The target is a muconolactone isomerase domain-containing protein from Actinomycetota: MKFLVVWKMEISRLSAEMMKTVLRMPDYARPLEESGKVIGRYHIVGYHGGAWIFDVGSNDELEMLLAQAPVYNFSHFDVYPLADMSSLPVMPPPDADAAAEG

The starting binder is a nanobody: QVQLQESGGGLVQAGGSLRLSCVASGRSISTLIMVWFRQAPGKERKFVAAIIERRTVYAESVKGRFTISRDNAKNTVHLQMNSLKPEDTAVYYCHSLDLRSLLQYWGKGTQVTVSS

Modelled complex:
Amino acid sequence: MKFLVVWKMEISRLSAEMMKTVLRMPDYARPLEESGKVIGRYHIVGYHGGAWIFDVGSNDELEMLLAQAPVYNFSHFDVYPLADMSSLPVMPPPDADAAAEG
Amino acid sequence: QVQLQESGGGLVQAGGSLRLSCVASGRSISTLIMVWFRQAPGKERKFVAAIIERRTVYAESVKGRFTISRDNAKNTVHLQMNSLKPEDTAVYYCHSLDLRSLLQYWGKGTQVTVSS
């Protein structure tokens, strides 16, 4: 099951304790990528956060992984369950002369 | 590949000041979390200060005495250390974390020794 997770740190509340959790994020993320539980990571332009694609077995597994994130208590998380889209048909393009009639 | 090089350490009497510099190469530090750590002999590395954008945070033991700052044009982070105490004696390490890649880089460290 795939999920888009958008997370953003609340850096207006930055503290020594928050910084220690941020510094642990690489150790949290590395095994998730290596195991295939995180299959994409994107930085959100303009924020201290990311858009991560999780591929996990259940909602409960996702909840547990998010709760284990070092920055969990200092971040807001938006979760979007994803479904596959159908493959597009391979179709000839429309006649270009018909498109020019307007 | 980020490379970090610290400088400005040395021997100073208690109550004195030092200014550490960390010059980065390989990429701009403007989007990185830049951190100073220190390690006293036989002890673990301890957090000292960090800067992310314009926000700064300090360990309680150095608040009011140390100031972290960033010069993006020179790709350099500074640690101004005032009112130094013997317990500030340590190797000071520059560290960077890129939230985009989660890559971390460490400098080689610079020794600070505060004599009584």

The site combines a helical stretch of the target (Ala16, Met19, Lys20, Val22, Leu23, Met25, Pro26, Ala29), strand residues (Met9, Arg41, His43, Trp52) and loop residues (Ile11, Ser12, Leu14, Ser15, His48). The nanobody meets it with all three CDR loops and part of its framework. Numbering runs sequentially along each chain and follows no antibody scheme.

Structures and effects on binding are all computed, not measured. Each trial makes one swap in the incumbent, the best design so far, and is compared with it.

What happens when the binder's Ser101, in CDR3, is changed to Gln? Predicted binding is about the same, so Ser stays. Its backbone hydrogen-bonds to the target's Arg41, whereas Gln only grazes that residue, and the binder's Leu99 also loses contact with the target's His48. Neither loss appears to cost much.

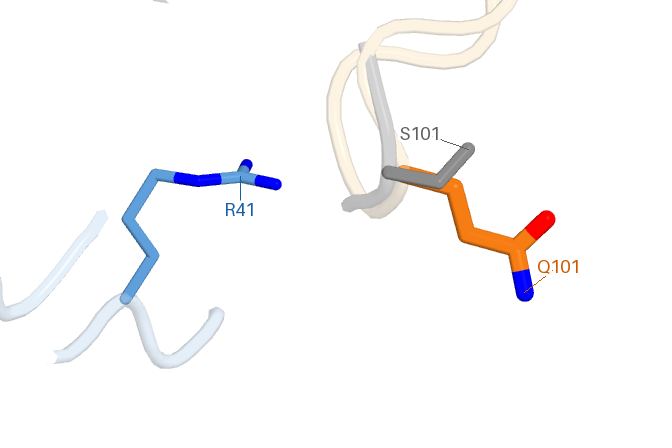
Ser101 to Gln beside the target's Arg41, with the old side chain in gray, the new one in orange and target residues in blue. In every panel, a dashed line is a polar contact in that particular model; the text follows the consensus of the predictions, so the two can differ.

How does Ile52 to Met, in CDR2, fare? It is predicted to bind worse and is dropped. Ile rests against the target's His48, but with Met no reliable complex emerges. A flexible chain may be a poor substitute for a compact, branched one, though there are no trustworthy new contacts to check.

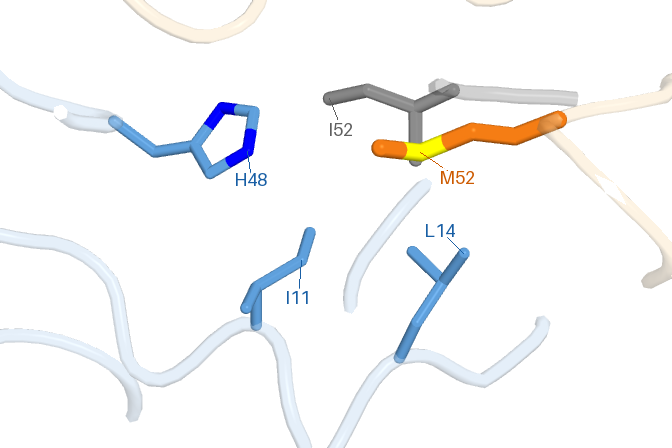
Ile52 to Met, with the target's Ile11, Leu14 and His48.

What does a negative charge do, with Ser101 to Glu? The design scores level with the incumbent, which remains. Glu might be expected to pair with the target's Arg41, but it hardly reaches it, and the backbone hydrogen bond is lost.

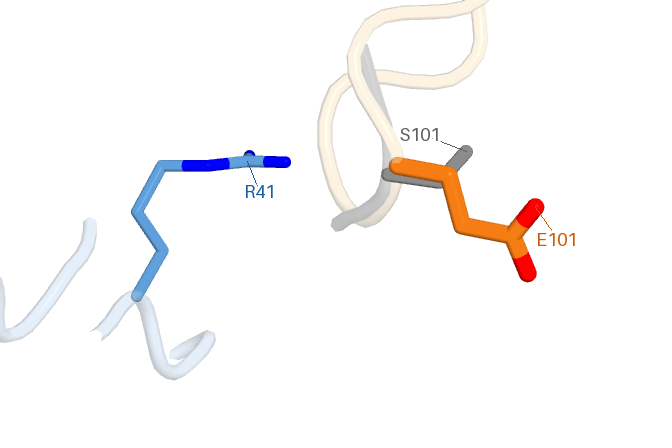
Ser101 to Glu, with the target's Arg41.

What follows from Leu102 to Gly, in CDR3? The swap is computed to be unfavorable, and Leu is retained. Leu lies against the target's Met25, Pro26 and Trp52, while the Gly variant cannot be placed with confidence. Removing the side chain probably uncovers this nonpolar patch and may loosen the loop.

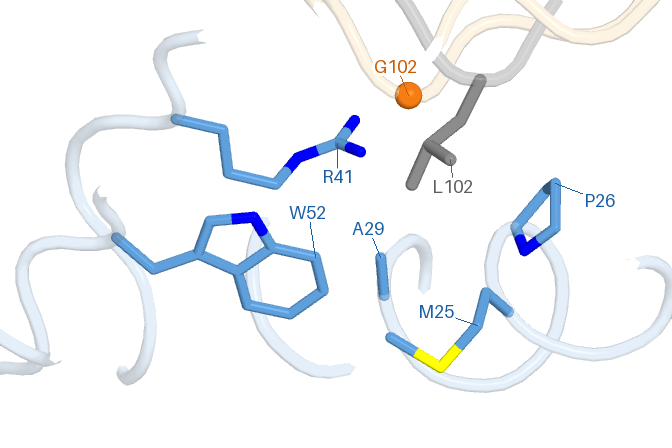
Leu102 to Gly, with the target's Met25, Pro26, Ala29, Arg41 and Trp52.

What comes of shortening an acid in CDR2, Glu53 to Asp? It is predicted to improve binding and is carried forward. Glu both presses against the target's His48 and hydrogen-bonds to it, and Asp keeps just the hydrogen bond. The shorter side chain may hold that bond with less freedom to give up.

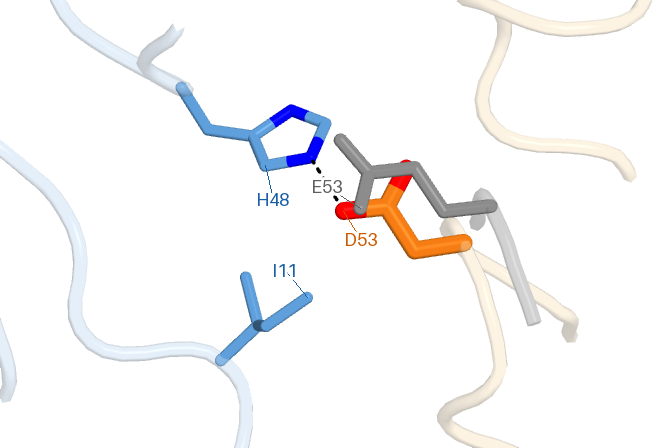
Glu53 to Asp, with the target's Ile11 and His48.

How does Arg55 to Val, also in CDR2, compare? It outperforms the incumbent in silico and replaces it, so the binder now carries Asp53 and Val55. Arg lay against the target's Ile11 and Ser12, and Val touches only Ile11. A small hydrophobic group plausibly suits that isoleucine better than a long, charged one.

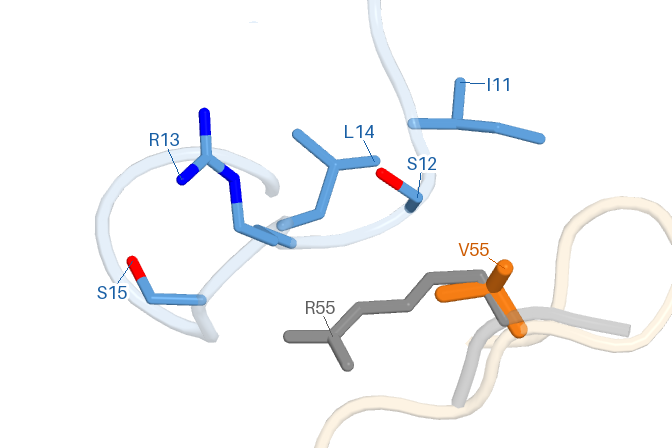
Arg55 to Val, with the target's loop from Ile11 to Ser15.

What is the effect of moving a branch point, with Ile52 to Leu? The design is predicted to bind far worse and is set aside. Ile now contacts the target's Ile11 as well as His48, while Leu gives up both and merely brushes Leu14. The two are isomers, so shape is the likely cause.

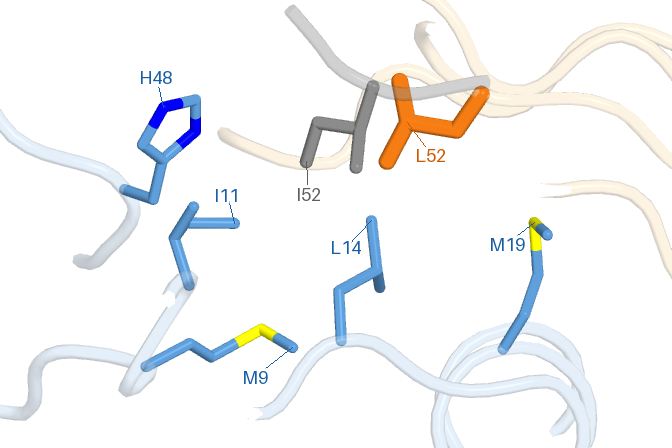
Ile52 to Leu, with the target's Met9, Ile11, Leu14, Met19 and His48.

How does Ile52 to Met behave alongside Asp53 and Val55? It scores far below the incumbent, and Ile stays. Met leaves the target's Ile11 and His48 for Leu14 and Met19. In the framework, the binder's Phe37 loses the target's Leu23, and Phe47 moves onto it from Ala16 and Met19. The binder's Ile33 and Val55 gain contacts too, but the pattern suggests a shift into a poorer fit.

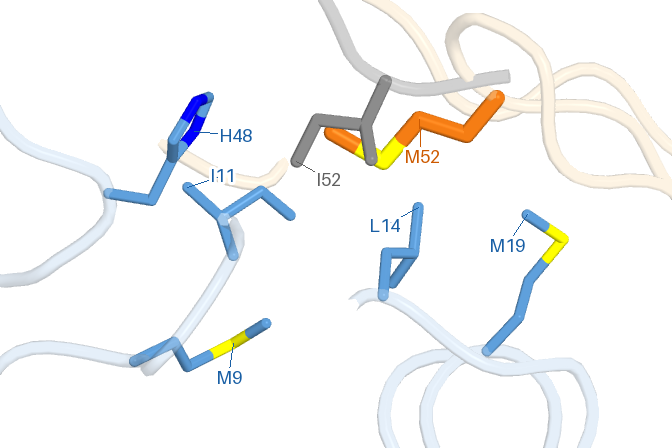
Ile52 to Met, with the target's Met9, Ile11, Leu14, Met19 and His48.

What does Leu97 to Lys do in CDR3? It is predicted to impair binding severely and is not kept. Leu sits on the target's Val22, Leu23 and Pro26, and Lys yields no dependable binding arrangement. This nonpolar helix face would offer a buried charge little in return for the water it loses.

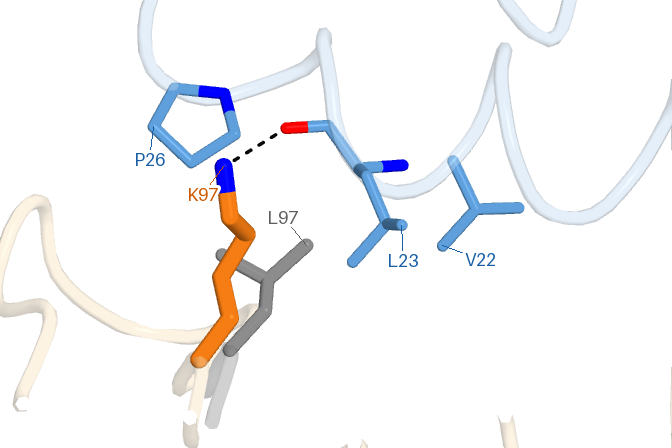
Leu97 to Lys, with the target's Val22, Leu23 and Pro26.

What about trading a ring for a branched chain, Tyr58 to Ile, in CDR2? The swap is computed to be roughly neutral, leaving the incumbent in place. Both residues only skim the target's Ala16, so this position seems to contribute little directly.

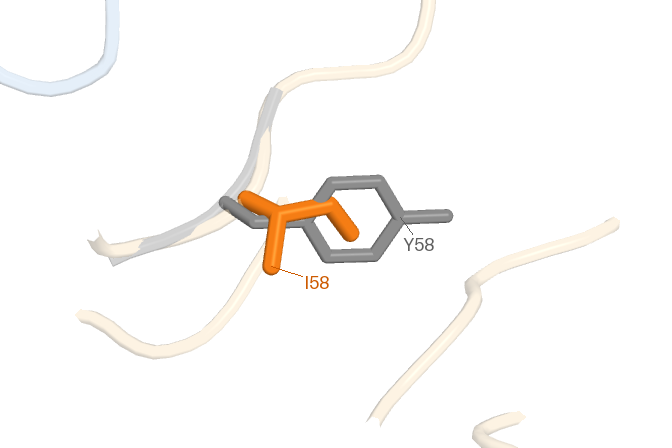
Tyr58 to Ile, with no target residue near enough to be drawn.

And the next residue, Ala59 to Gly? Predicted binding hardly changes, and Ala stays. With or without the methyl group, the residue makes only glancing contact with the target's Ala16.

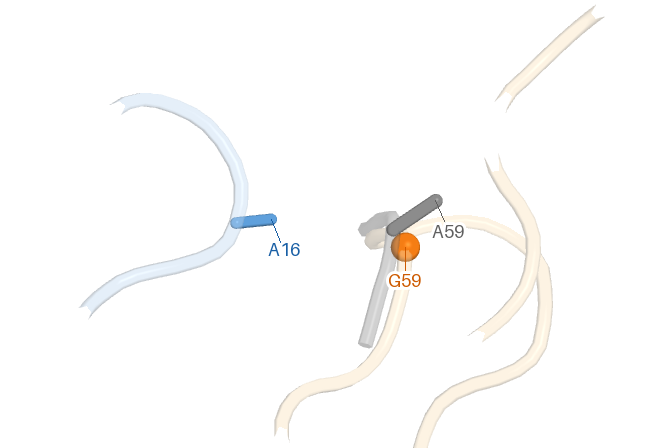
Ala59 to Gly, with the target's Ala16.

How is Val35 to Asn, in CDR1, received? It underperforms by a wide margin in silico and is discarded. Val nestles against the target's Leu23, whereas Asn only grazes Leu23 and Met19, and the binder's Gln104 loses the target's Pro26. An amide probably finds no good hydrogen-bond partner among these hydrophobic side chains.

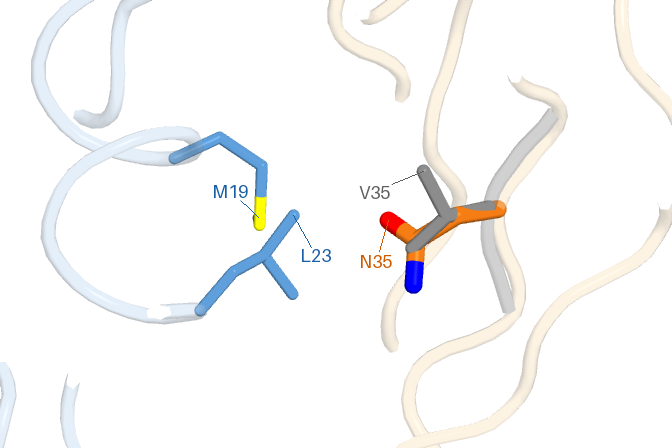
Val35 to Asn, with the target's Met19 and Leu23.

What results from Leu103 to Lys, in CDR3? The design is predicted to bind better and becomes the incumbent, adding Lys103 to Asp53 and Val55. Neither residue makes lasting contact with the target, so the contacts do not explain the gain. An indirect effect on the loop is possible.

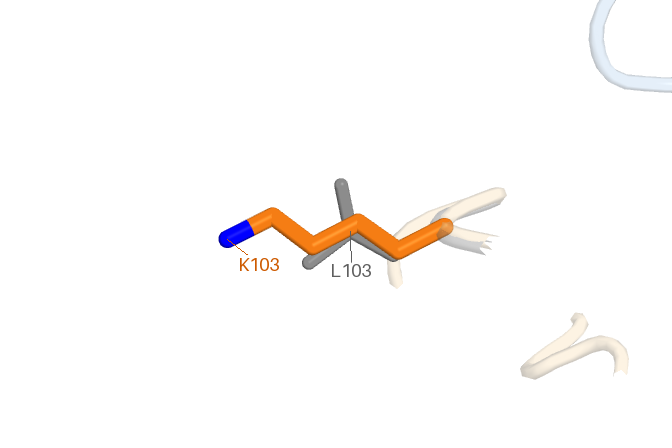
Leu103 to Lys, with no target residue near enough to be drawn.

How does a more rigid residue fare, with Leu97 to Pro? It scores below the incumbent, so Leu remains. Of the target's Val22, Leu23 and Pro26, the new residue keeps only Leu23. The binder's Leu102 also loses Met25 and Trp52, and Ser101 loses its hydrogen bond to Arg41. Leu99 moves onto the target's Met25 and Pro26, and Asp53 settles against His48, apparently without making up the loss. As with Lys, the helix face probably misses leucine's nonpolar bulk, and Pro may also reshape the loop.

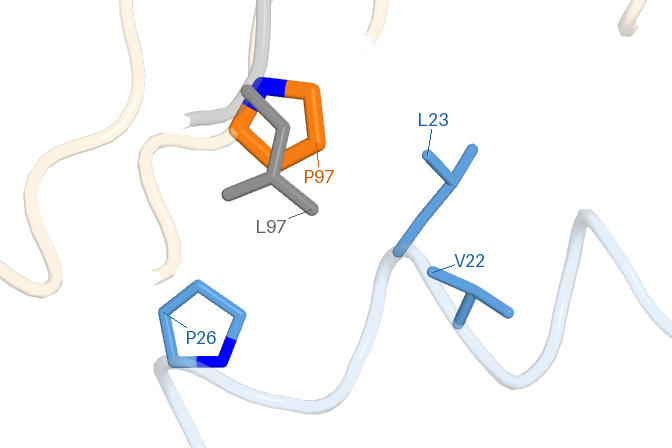
Leu97 to Pro, with the target's Val22, Leu23 and Pro26.

What does a positive charge do, with Ser101 to Arg? It comes out about even in silico and is not adopted. The backbone hydrogen bond to the target's Arg41 again gives way to a faint touch. The binder's His95 gains the target's Leu23, and Leu99 gains Trp7 and Met25, to no net effect. Gln, Glu and Arg all leave the outcome unchanged, suggesting that charge matters little here.

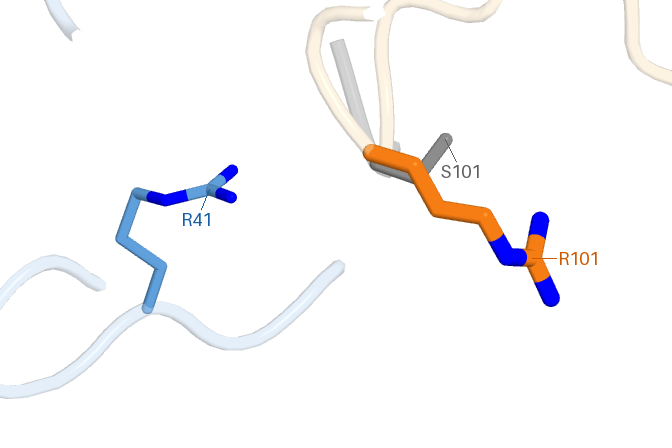
Ser101 to Arg, with the target's Arg41.

What happens with Leu99 to His, in CDR3? The swap is computed to be strongly unfavorable, and Leu stays. Leu contacts the target's Met9. His keeps that contact and adds packing and a hydrogen bond with His48, while the binder's Phe47 gains the target's Leu23. These additions do not account for the result, though partly burying a polar ring may cost more than the bond returns.

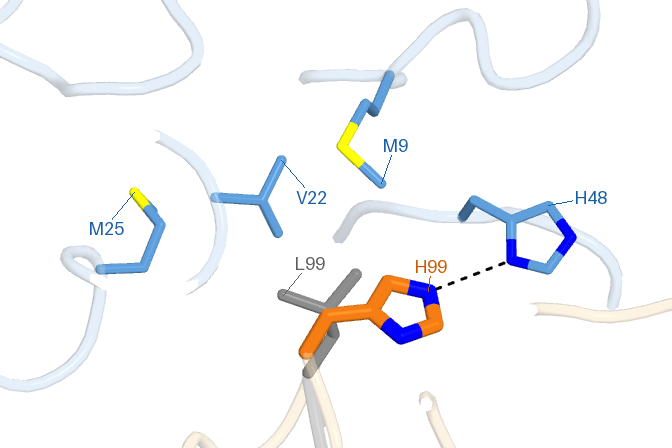
Leu99 to His, with the target's Met9, Val22, Met25 and His48.

How does Ile52 to Met fare with Lys103 present? It is predicted to bind far worse, and the incumbent stands. Met abandons the target's Ile11 and His48 for Leu14. Once more the binder's Phe37 loses Leu23, and Phe47 loses Ala16 and Met19, while Ile33, Val55 and Val57 find new partners on the helix. Taken with the Leu result, this suggests that isoleucine's branch next to the backbone helps seat the whole binder.

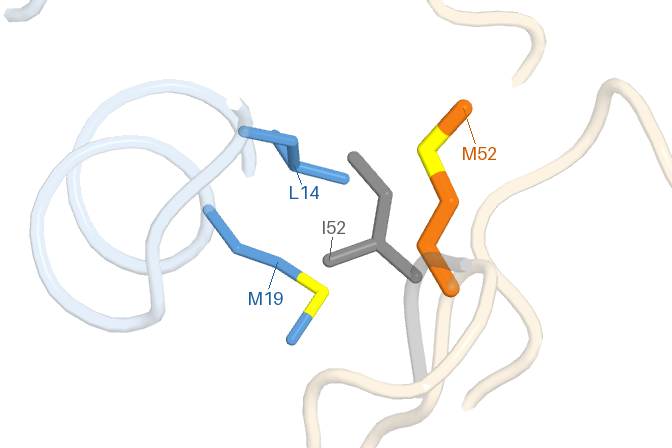
Ile52 to Met, with the old binder overlaid on the new pose and the target's Leu14 and Met19 drawn.

The best design overall carries Glu53 to Asp, Arg55 to Val and Leu103 to Lys. It is predicted to bind far better than the starting nanobody, and its interface is modelled with confidence.

Its sequence is: QVQLQESGGGLVQAGGSLRLSCVASGRSISTLIMVWFRQAPGKERKFVAAIIDRVTVYAESVKGRFTISRDNAKNTVHLQMNSLKPEDTAVYYCHSLDLRSLKQYWGKGTQVTVSS

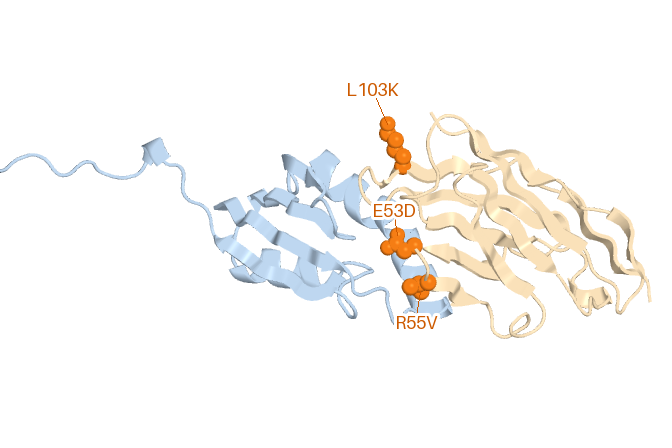
The whole final complex, with the target in pale blue, the binder in pale orange and the side chains that differ from the start as orange spheres.

For this target, the predictions favor a largely hydrophobic binding surface with closely matched shapes. The binder's Val35 covers the target's Leu23, Leu97 covers Val22, Leu23 and Pro26, Leu99 meets Met9, and Leu102 spans Met25, Pro26 and Trp52. The binder's Ile33, Phe37, Phe47, Ala50 and Val57 complete the packing around the target's Met19 and Leu23, although none was varied.

Facing the target's Ile11 and His48, the predictions favor Ile at binder position 52, the short acid Asp at 53 to hydrogen-bond with His48, and the small, nonpolar Val at 55. Lys is preferred to Leu at 103 for reasons the contacts do not reveal, and positions 58, 59 and 101 tolerate the swaps tried.

The predictions argue against polar or charged side chains at 35, 97 and 99, Pro at 97, Gly at 102, and even such similar hydrophobic residues as Leu or Met at 52.